# Nanobody variants against a bacterial YaeQ family protein

The target is a bacterial YaeQ family protein: MALKPTIYKVELQLSDTDRHCYETCHMTLAQHPSETLQRMMVRLMVFGINYHQDLSFTRGLSSTDEPELWQVGPDGQIEHWIELGQASPDRLRKAVSRAPKISLYAYGREVDTWWEKQGQAISGLPKVTVWRFEDREVEPLEMFVSRSMQLSLTISDGELYLSDSNNHLSLKAVQLHFEK

We start from this nanobody: EVQLVESGGGLVQPGGSLRLSCAASRFTINKAFMYWVRQAPGKGLEWVSEIMKRANITKYPDSVKGRFTISRDNAKNTLYLQMNSLRPEDTAVYYCAAIPGQYSSYGYVEFIDYRGQGTLVTVSS

Every structure and outcome here is a computed prediction, and none has been measured at the bench.

## Arg54Leu + Ala55Arg + Asp113Asn

For the Arg54Leu + Ala55Arg + Asp113Asn variant, the predicted interface is worse. In the parent, our starting design, CDR2's Arg54 forms a salt bridge with target Asp54, its neighbour Ala55 rests on target Pro74, and CDR3's Asp113 pairs with target Lys9. The variant has no reliable pose. Losing those charge pairs may be why, but we can't separate the substitutions.

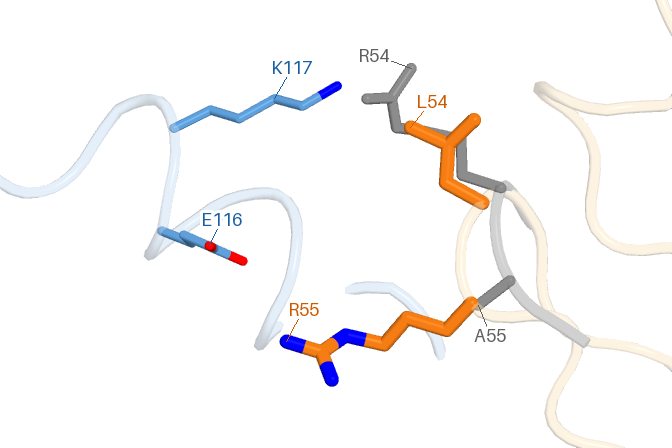
Arg54Leu and Ala55Arg near target Glu116 and Lys117, with the old binder laid onto the new pose, old side chains gray, new ones orange and target residues blue. Throughout, dashed lines are the polar contacts of just the one model drawn; only those that persist from model to model count as bonds in the text.

## Ala55Asn + Gln102Ala + Tyr108Ser

If we build in Ala55Asn + Gln102Ala + Tyr108Ser, the target is predicted to find the nanobody a tighter partner. Asn55 stays on target Pro74. In CDR3, Ala102 gives up glutamine's backbone hydrogen bond to target Phe57 and nestles against target Phe47, Ser56 and Phe57. Ser108 lets go of target Pro5, while binder Arg54 gains a hydrogen bond to target Gln53. The credit belongs to the set, which becomes our parent.

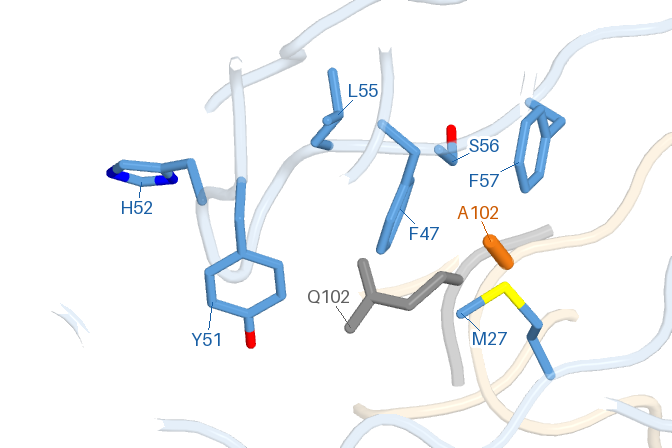
Gln102Ala among target Phe47, Ser56 and Phe57.

## Ser104Ile

The Ser104Ile variant is expected to bind far less tightly than the parent. This CDR3 serine only grazes target Phe57, Thr58 and Arg59, yet with isoleucine the nanobody can't be placed with confidence. I infer that the loop has little room here for a bulky, branched side chain.

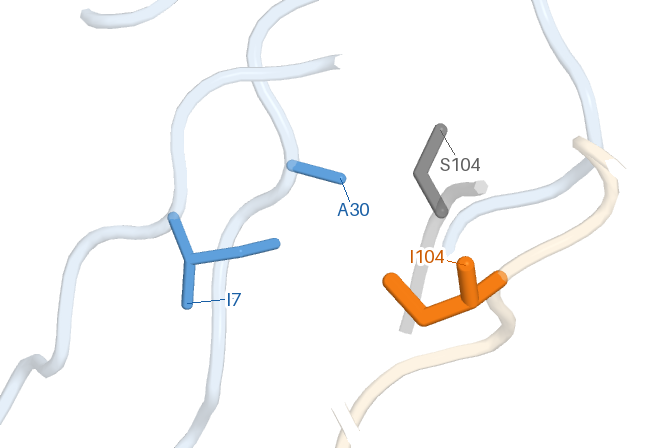
Ser104Ile near target Ile7 and Ala30, with the old binder laid onto the new pose.

## Met52Asn + Arg54Thr

Met52Asn + Arg54Thr greatly destabilizes the modelled complex. The parent's Met52 lies against target Trp70 and Val72, a hydrophobic strand surface that suits methionine, and its Arg54 bonds to target Gln53 and Asp54. Short, neutral, polar replacements probably do neither job, though we have no trustworthy pose to check.

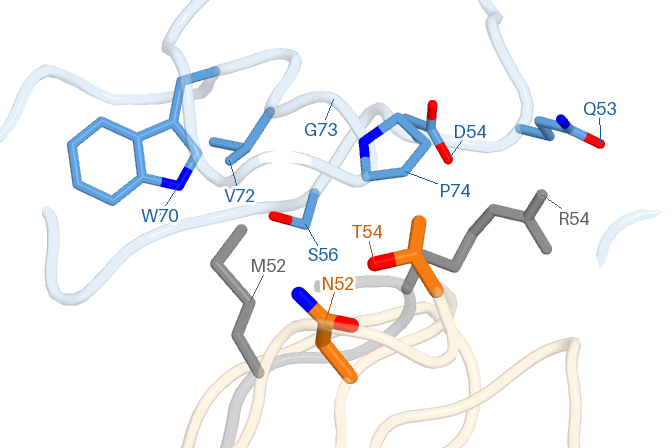
Met52Asn and Arg54Thr with target Gln53, Asp54, Trp70 and Val72.

## Asn55Leu

The prediction classes Asn55Leu as strongly affinity-reducing. Asparagine sits against Pro74 in a target loop, and with leucine no dependable pose emerges. You might think a greasy side chain would suit proline, but this part of CDR2 seems to prefer something compact and polar.

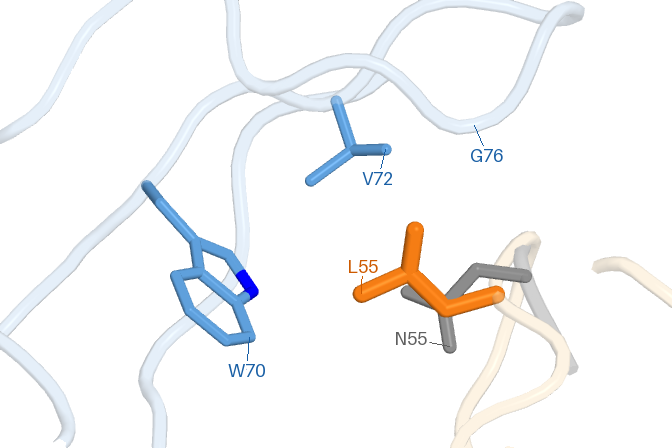
Asn55Leu near target Trp70, Val72 and Gly76, with the old binder laid onto the new pose.

## Tyr103Val + Ser108Tyr

Going by the computation, I expect Tyr103Val + Ser108Tyr to strengthen binding. Val103 brushes target Thr28 and Phe57 much as tyrosine did, though it no longer reaches Thr58. Tyr108 recovers the contact with target Pro5 that serine lacked. Aromatic rings stack well on proline, which may help, but either substitution could be responsible. We carry both forward.

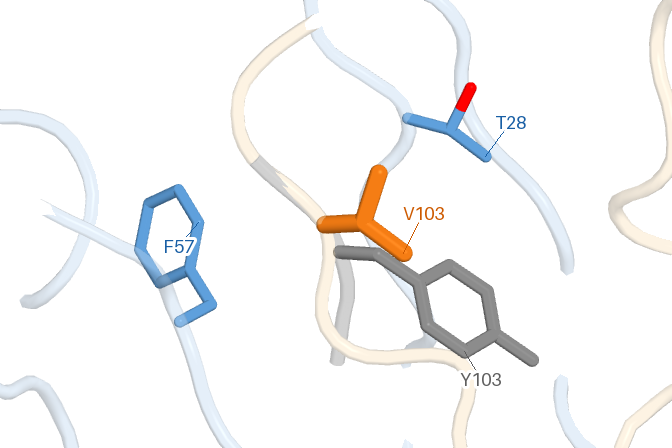
Tyr103Val beside target Thr28 and Phe57.

## Gly101Tyr + Tyr108Phe + Glu110Gln

For Gly101Tyr + Tyr108Phe + Glu110Gln, the computed interface is far worse. In the parent's CDR3, Gly101 skims target His26, Tyr108 covers target Pro5, and Glu110 lies on target Ile7 while forming a salt bridge with target Lys4. The variant's placement is uncertain, so crowding at 101 and the lost charge at 110 are only suspects.

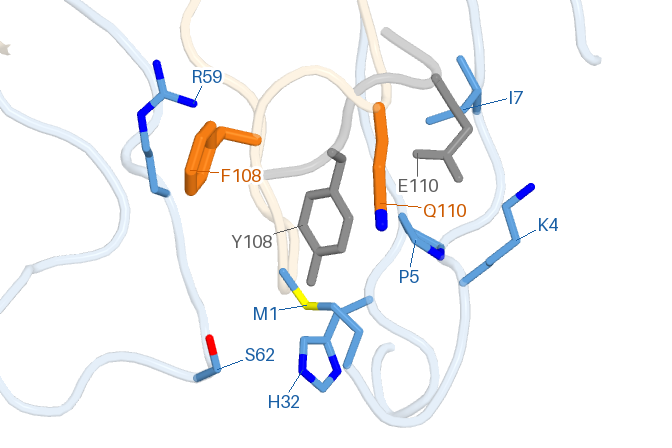
Tyr108Phe and Glu110Gln with target Lys4, Pro5 and Ile7.

## Pro100His + Ala102Leu + Val103Phe

Put in Pro100His + Ala102Leu + Val103Phe, and the nanobody is predicted to be a much looser partner. Position 100 trades a faint contact with target His26 for one with Thr28. Leu102 keeps target Phe47 but swaps packing against Phe57 for a backbone hydrogen bond, and Phe103 settles onto target Thr28 and Ala30. These contacts don't explain the loss; added bulk or the missing proline may disturb CDR3.

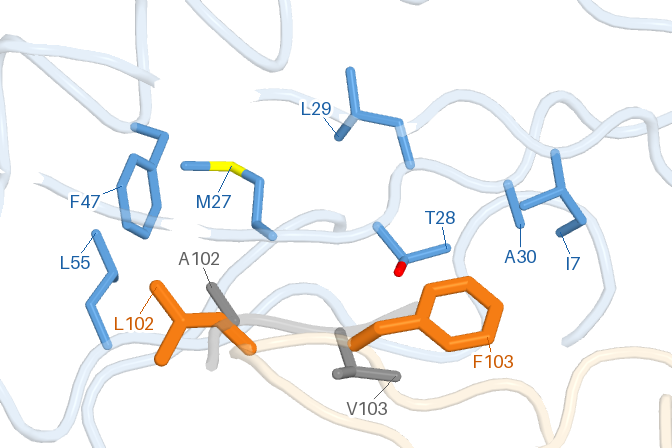
Ala102Leu and Val103Phe with target Thr28, Ala30 and Phe47.

## Tyr108Trp + Phe111Glu

The Tyr108Trp + Phe111Glu variant should, by prediction, bind less tightly than the parent. Trp108 still meets target Pro5, and binder Ile57 picks up target Val72. But where CDR3's Phe111 spans target Pro5, Ile7, Thr28 and Ala30, glutamate keeps only Ile7. A charge on that largely nonpolar patch may be costly, though tryptophan could share the blame.

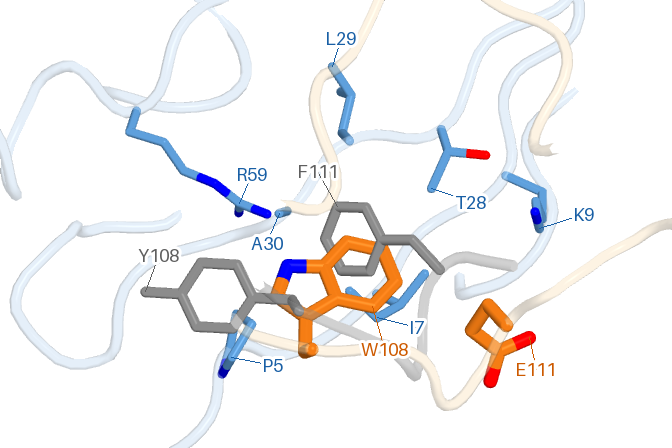
Tyr108Trp and Phe111Glu with target Pro5, Ile7, Thr28 and Ala30.

## Asn55Ser + Val103Tyr + Tyr108Phe

The outcome of Asn55Ser + Val103Tyr + Tyr108Phe is a less stable modelled complex. Ser55 and Phe108 retain their target partners, Pro74 and Pro5. Tyr103 now leans on target Ala30, which binder Phe111 loses. Perhaps the rings compete for space, although nothing here isolates that effect.

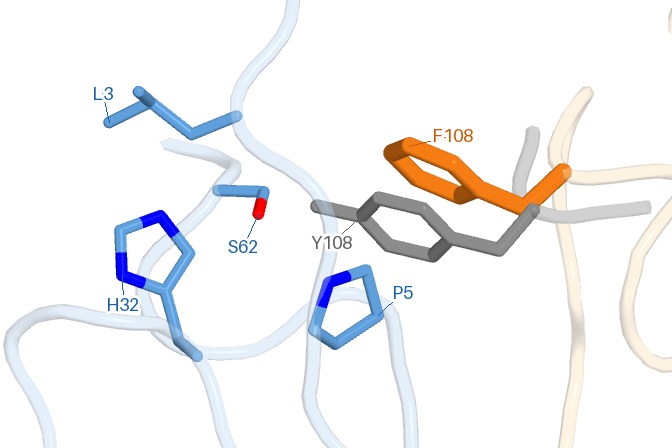
Tyr108Phe near target Pro5, His32 and Ser62.

## Ile99Leu + Val103Ile

Ile99Leu + Val103Ile is computed to be affinity-reducing. Either residue at CDR3 position 99 only grazes target Thr28. Ile103 makes fuller contact than valine, against target Ala30 and Phe57, but over in CDR2, Lys53 loses its hydrogen bond to the backbone of target Gln53. Extra packing by one loop may come at another's expense.

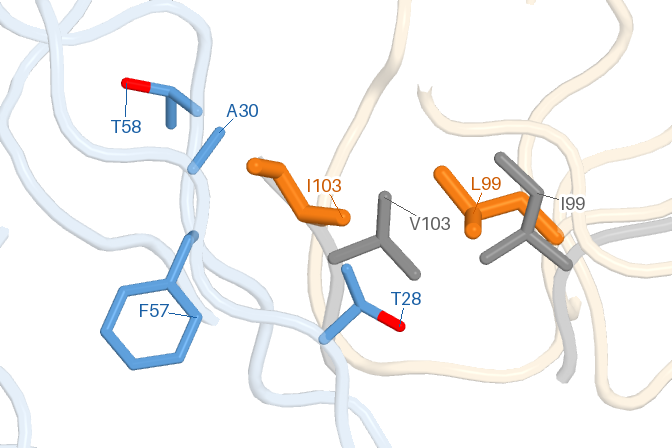
Ile99Leu and Val103Ile with target Thr28, Ala30 and Phe57.

## Phe111Ala

My reading of the prediction is that Phe111Ala strengthens binding. We give up the ring's packing across target Pro5, Ile7, Thr28 and Ala30, and alanine just skims target Ile7, Lys9 and Thr28. In return, binder Ser104 forms a backbone hydrogen bond with target Phe57, and binder Tyr108 reaches target Ala30. Removing bulk without adding charge apparently lets CDR3 seat better. This is our new parent.

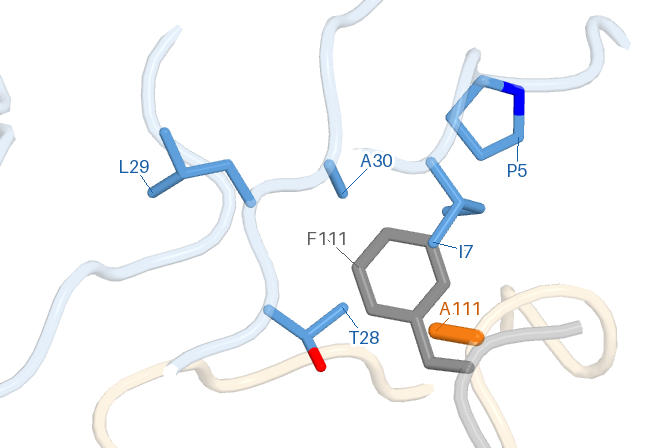
Phe111Ala over target Pro5, Ile7, Thr28 and Ala30.

## Arg54Leu + Ile57Ser + Gly101Ser

For Arg54Leu + Ile57Ser + Gly101Ser, predicted binding is far worse. Leucine can't reproduce Arg54's hydrogen bond to target Gln53 or its salt bridge to Asp54. We also replace Ile57, which rests on target Gly76, and add a side chain at 101, near target His26. Without a credible pose, I can't divide the cost among them.

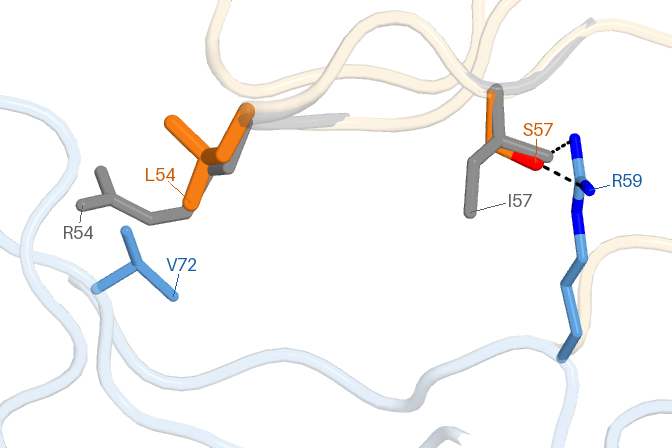
Arg54Leu and Ile57Ser near target Arg59 and Val72, with the old binder laid onto the new pose.

## Asp113Tyr

With Asp113Tyr, the target is expected to find the nanobody a far looser partner. Tyrosine still lies against target Lys9, but aspartate's salt bridge is gone. Because this substitution comes alone, it suggests that touching the lysine is no substitute for pairing with its charge.

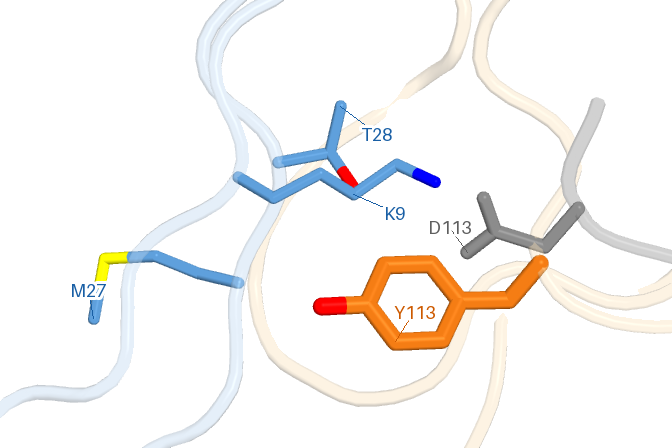
Asp113Tyr beside target Lys9, Met27 and Thr28.

## Lys53Leu + Ala111Met

The Lys53Leu + Ala111Met variant is predicted to bind much less tightly than the parent. Lys53 donates hydrogen bonds to the target backbone at Gln53 and Leu55; leucine can't, and merely brushes Gln53. Nearby, binder Met52 and Arg54 lose their packing against target Val72 and Asp54, respectively. Met111 covers target Ile7, Thr28 and Ala30, and binder Glu110 gains target Ile7. I suspect the loosened CDR2, though renewed bulk at 111 may also hurt.

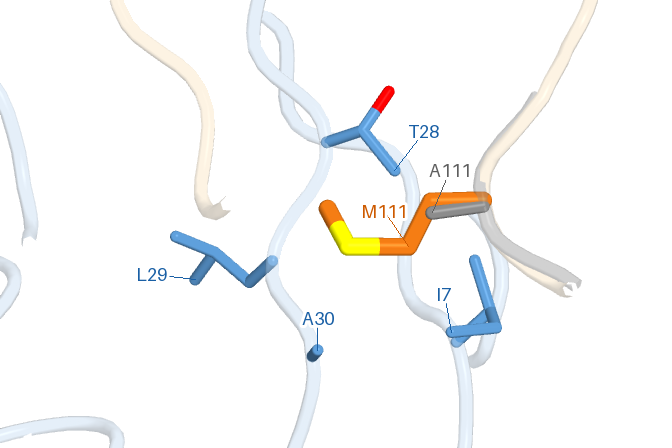
Ala111Met over target Ile7, Thr28 and Ala30.

## Asn55Ile + Tyr108Phe

Asn55Ile + Tyr108Phe leaves the modelled complex far less stable. Both positions keep their packing, but Ile55 lacks asparagine's hydrogen bond to the backbone of target Val72, and Phe108 lacks tyrosine's to target Ser62. The losses extend along CDR2: Met52 leaves target Val72, Lys53 loses its bond to target Leu55, and Arg54 its bond to target Gln53. One or both polar groups may help hold the loops in register.

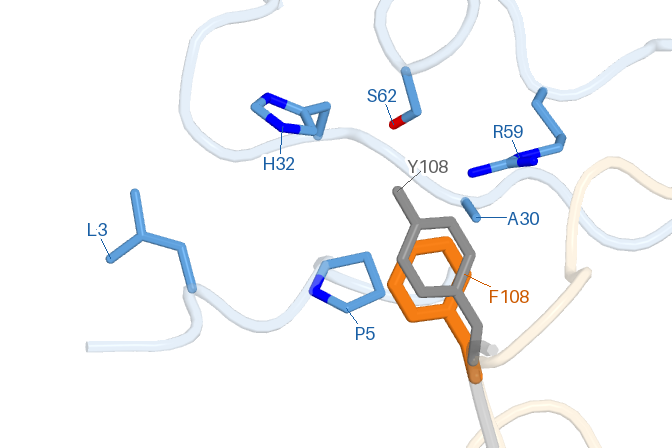
Tyr108Phe with target Pro5, Ala30 and Ser62.

## Ala102Gln

Ala102Gln comes out of the prediction as affinity-reducing. Alanine sits against target Phe47 and Phe57. Glutamine keeps Phe47, adds target Met27, and the residue now hydrogen bonds to the target backbone at His26, Thr28 and Leu55. Meanwhile, binder Ser104 switches from target Phe57 to Thr28 and Ala30, and binder Lys53 loses target Leu55. The longer side chain seems to shift CDR3 into a poorer arrangement despite the new bonds.

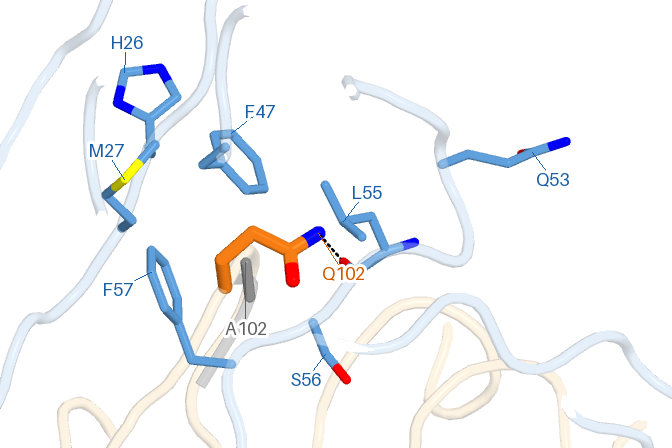
Ala102Gln among target His26, Met27, Phe47, Leu55 and Phe57.

## Pro100Met + Ala102Ser

I expect Pro100Met + Ala102Ser to weaken binding. Met100 grazes target His26 and Thr28 as proline does, along with Met27. Ser102 keeps alanine's partners, adds target Ser56, and bonds to the backbone of target Leu55 and Phe57, while binder Val103 also gains Phe57. The contacts don't account for the result; losing proline's rigidity is one possibility.

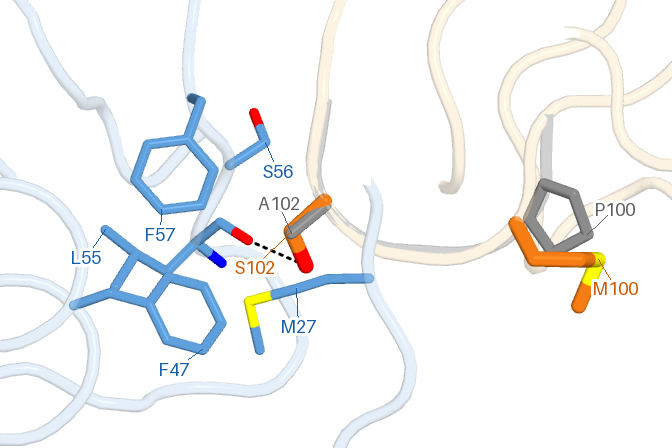
Pro100Met and Ala102Ser with target Met27, Phe47, Leu55 and Phe57.

## Ala55Asn + Gln102Ala + Tyr103Val + Phe111Ala

Our best design carries these substitutions relative to the start. Its predicted binding is far better, and its modelled interface is moderately confident.

Here is its sequence: EVQLVESGGGLVQPGGSLRLSCAASRFTINKAFMYWVRQAPGKGLEWVSEIMKRNNITKYPDSVKGRFTISRDNAKNTLYLQMNSLRPEDTAVYYCAAIPGAVSSYGYVEAIDYRGQGTLVTVSS

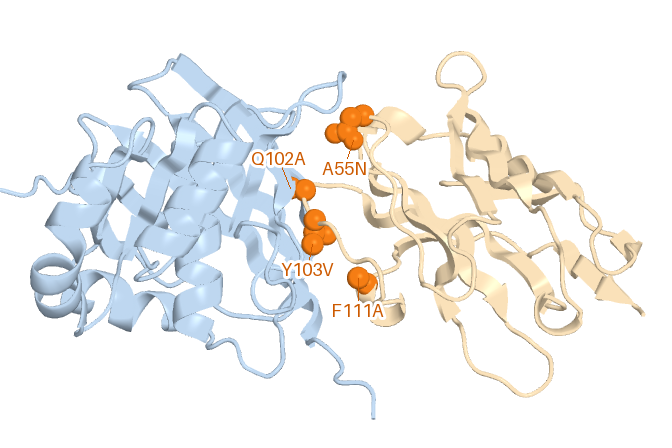
The whole final complex, with the target pale blue, the binder pale orange, and side chains that differ from the start as orange spheres.

So what does this target want? In CDR2, the predictions favor Lys53 bonding to the target backbone, Arg54 pairing with target Asp54, and Asn55 beside target Val72 and Pro74, with hydrophobic Met52 on target Trp70 and Val72. Of these, only position 55 is varied alone.

In CDR3, they favor a negative charge at 113 facing target Lys9, and tyrosine at 108, with its ring on target Pro5 and its hydroxyl available to Ser62. Elsewhere they favor small side chains: Ala102 against target Phe47 and Phe57, Val103 on target Thr28, Ser104 pairing backbones with target Phe57, and Ala111 leaving room.

They argue against trading the polar anchors for hydrophobic residues, and against enlarging those small CDR3 positions, even when the larger side chain makes more contacts.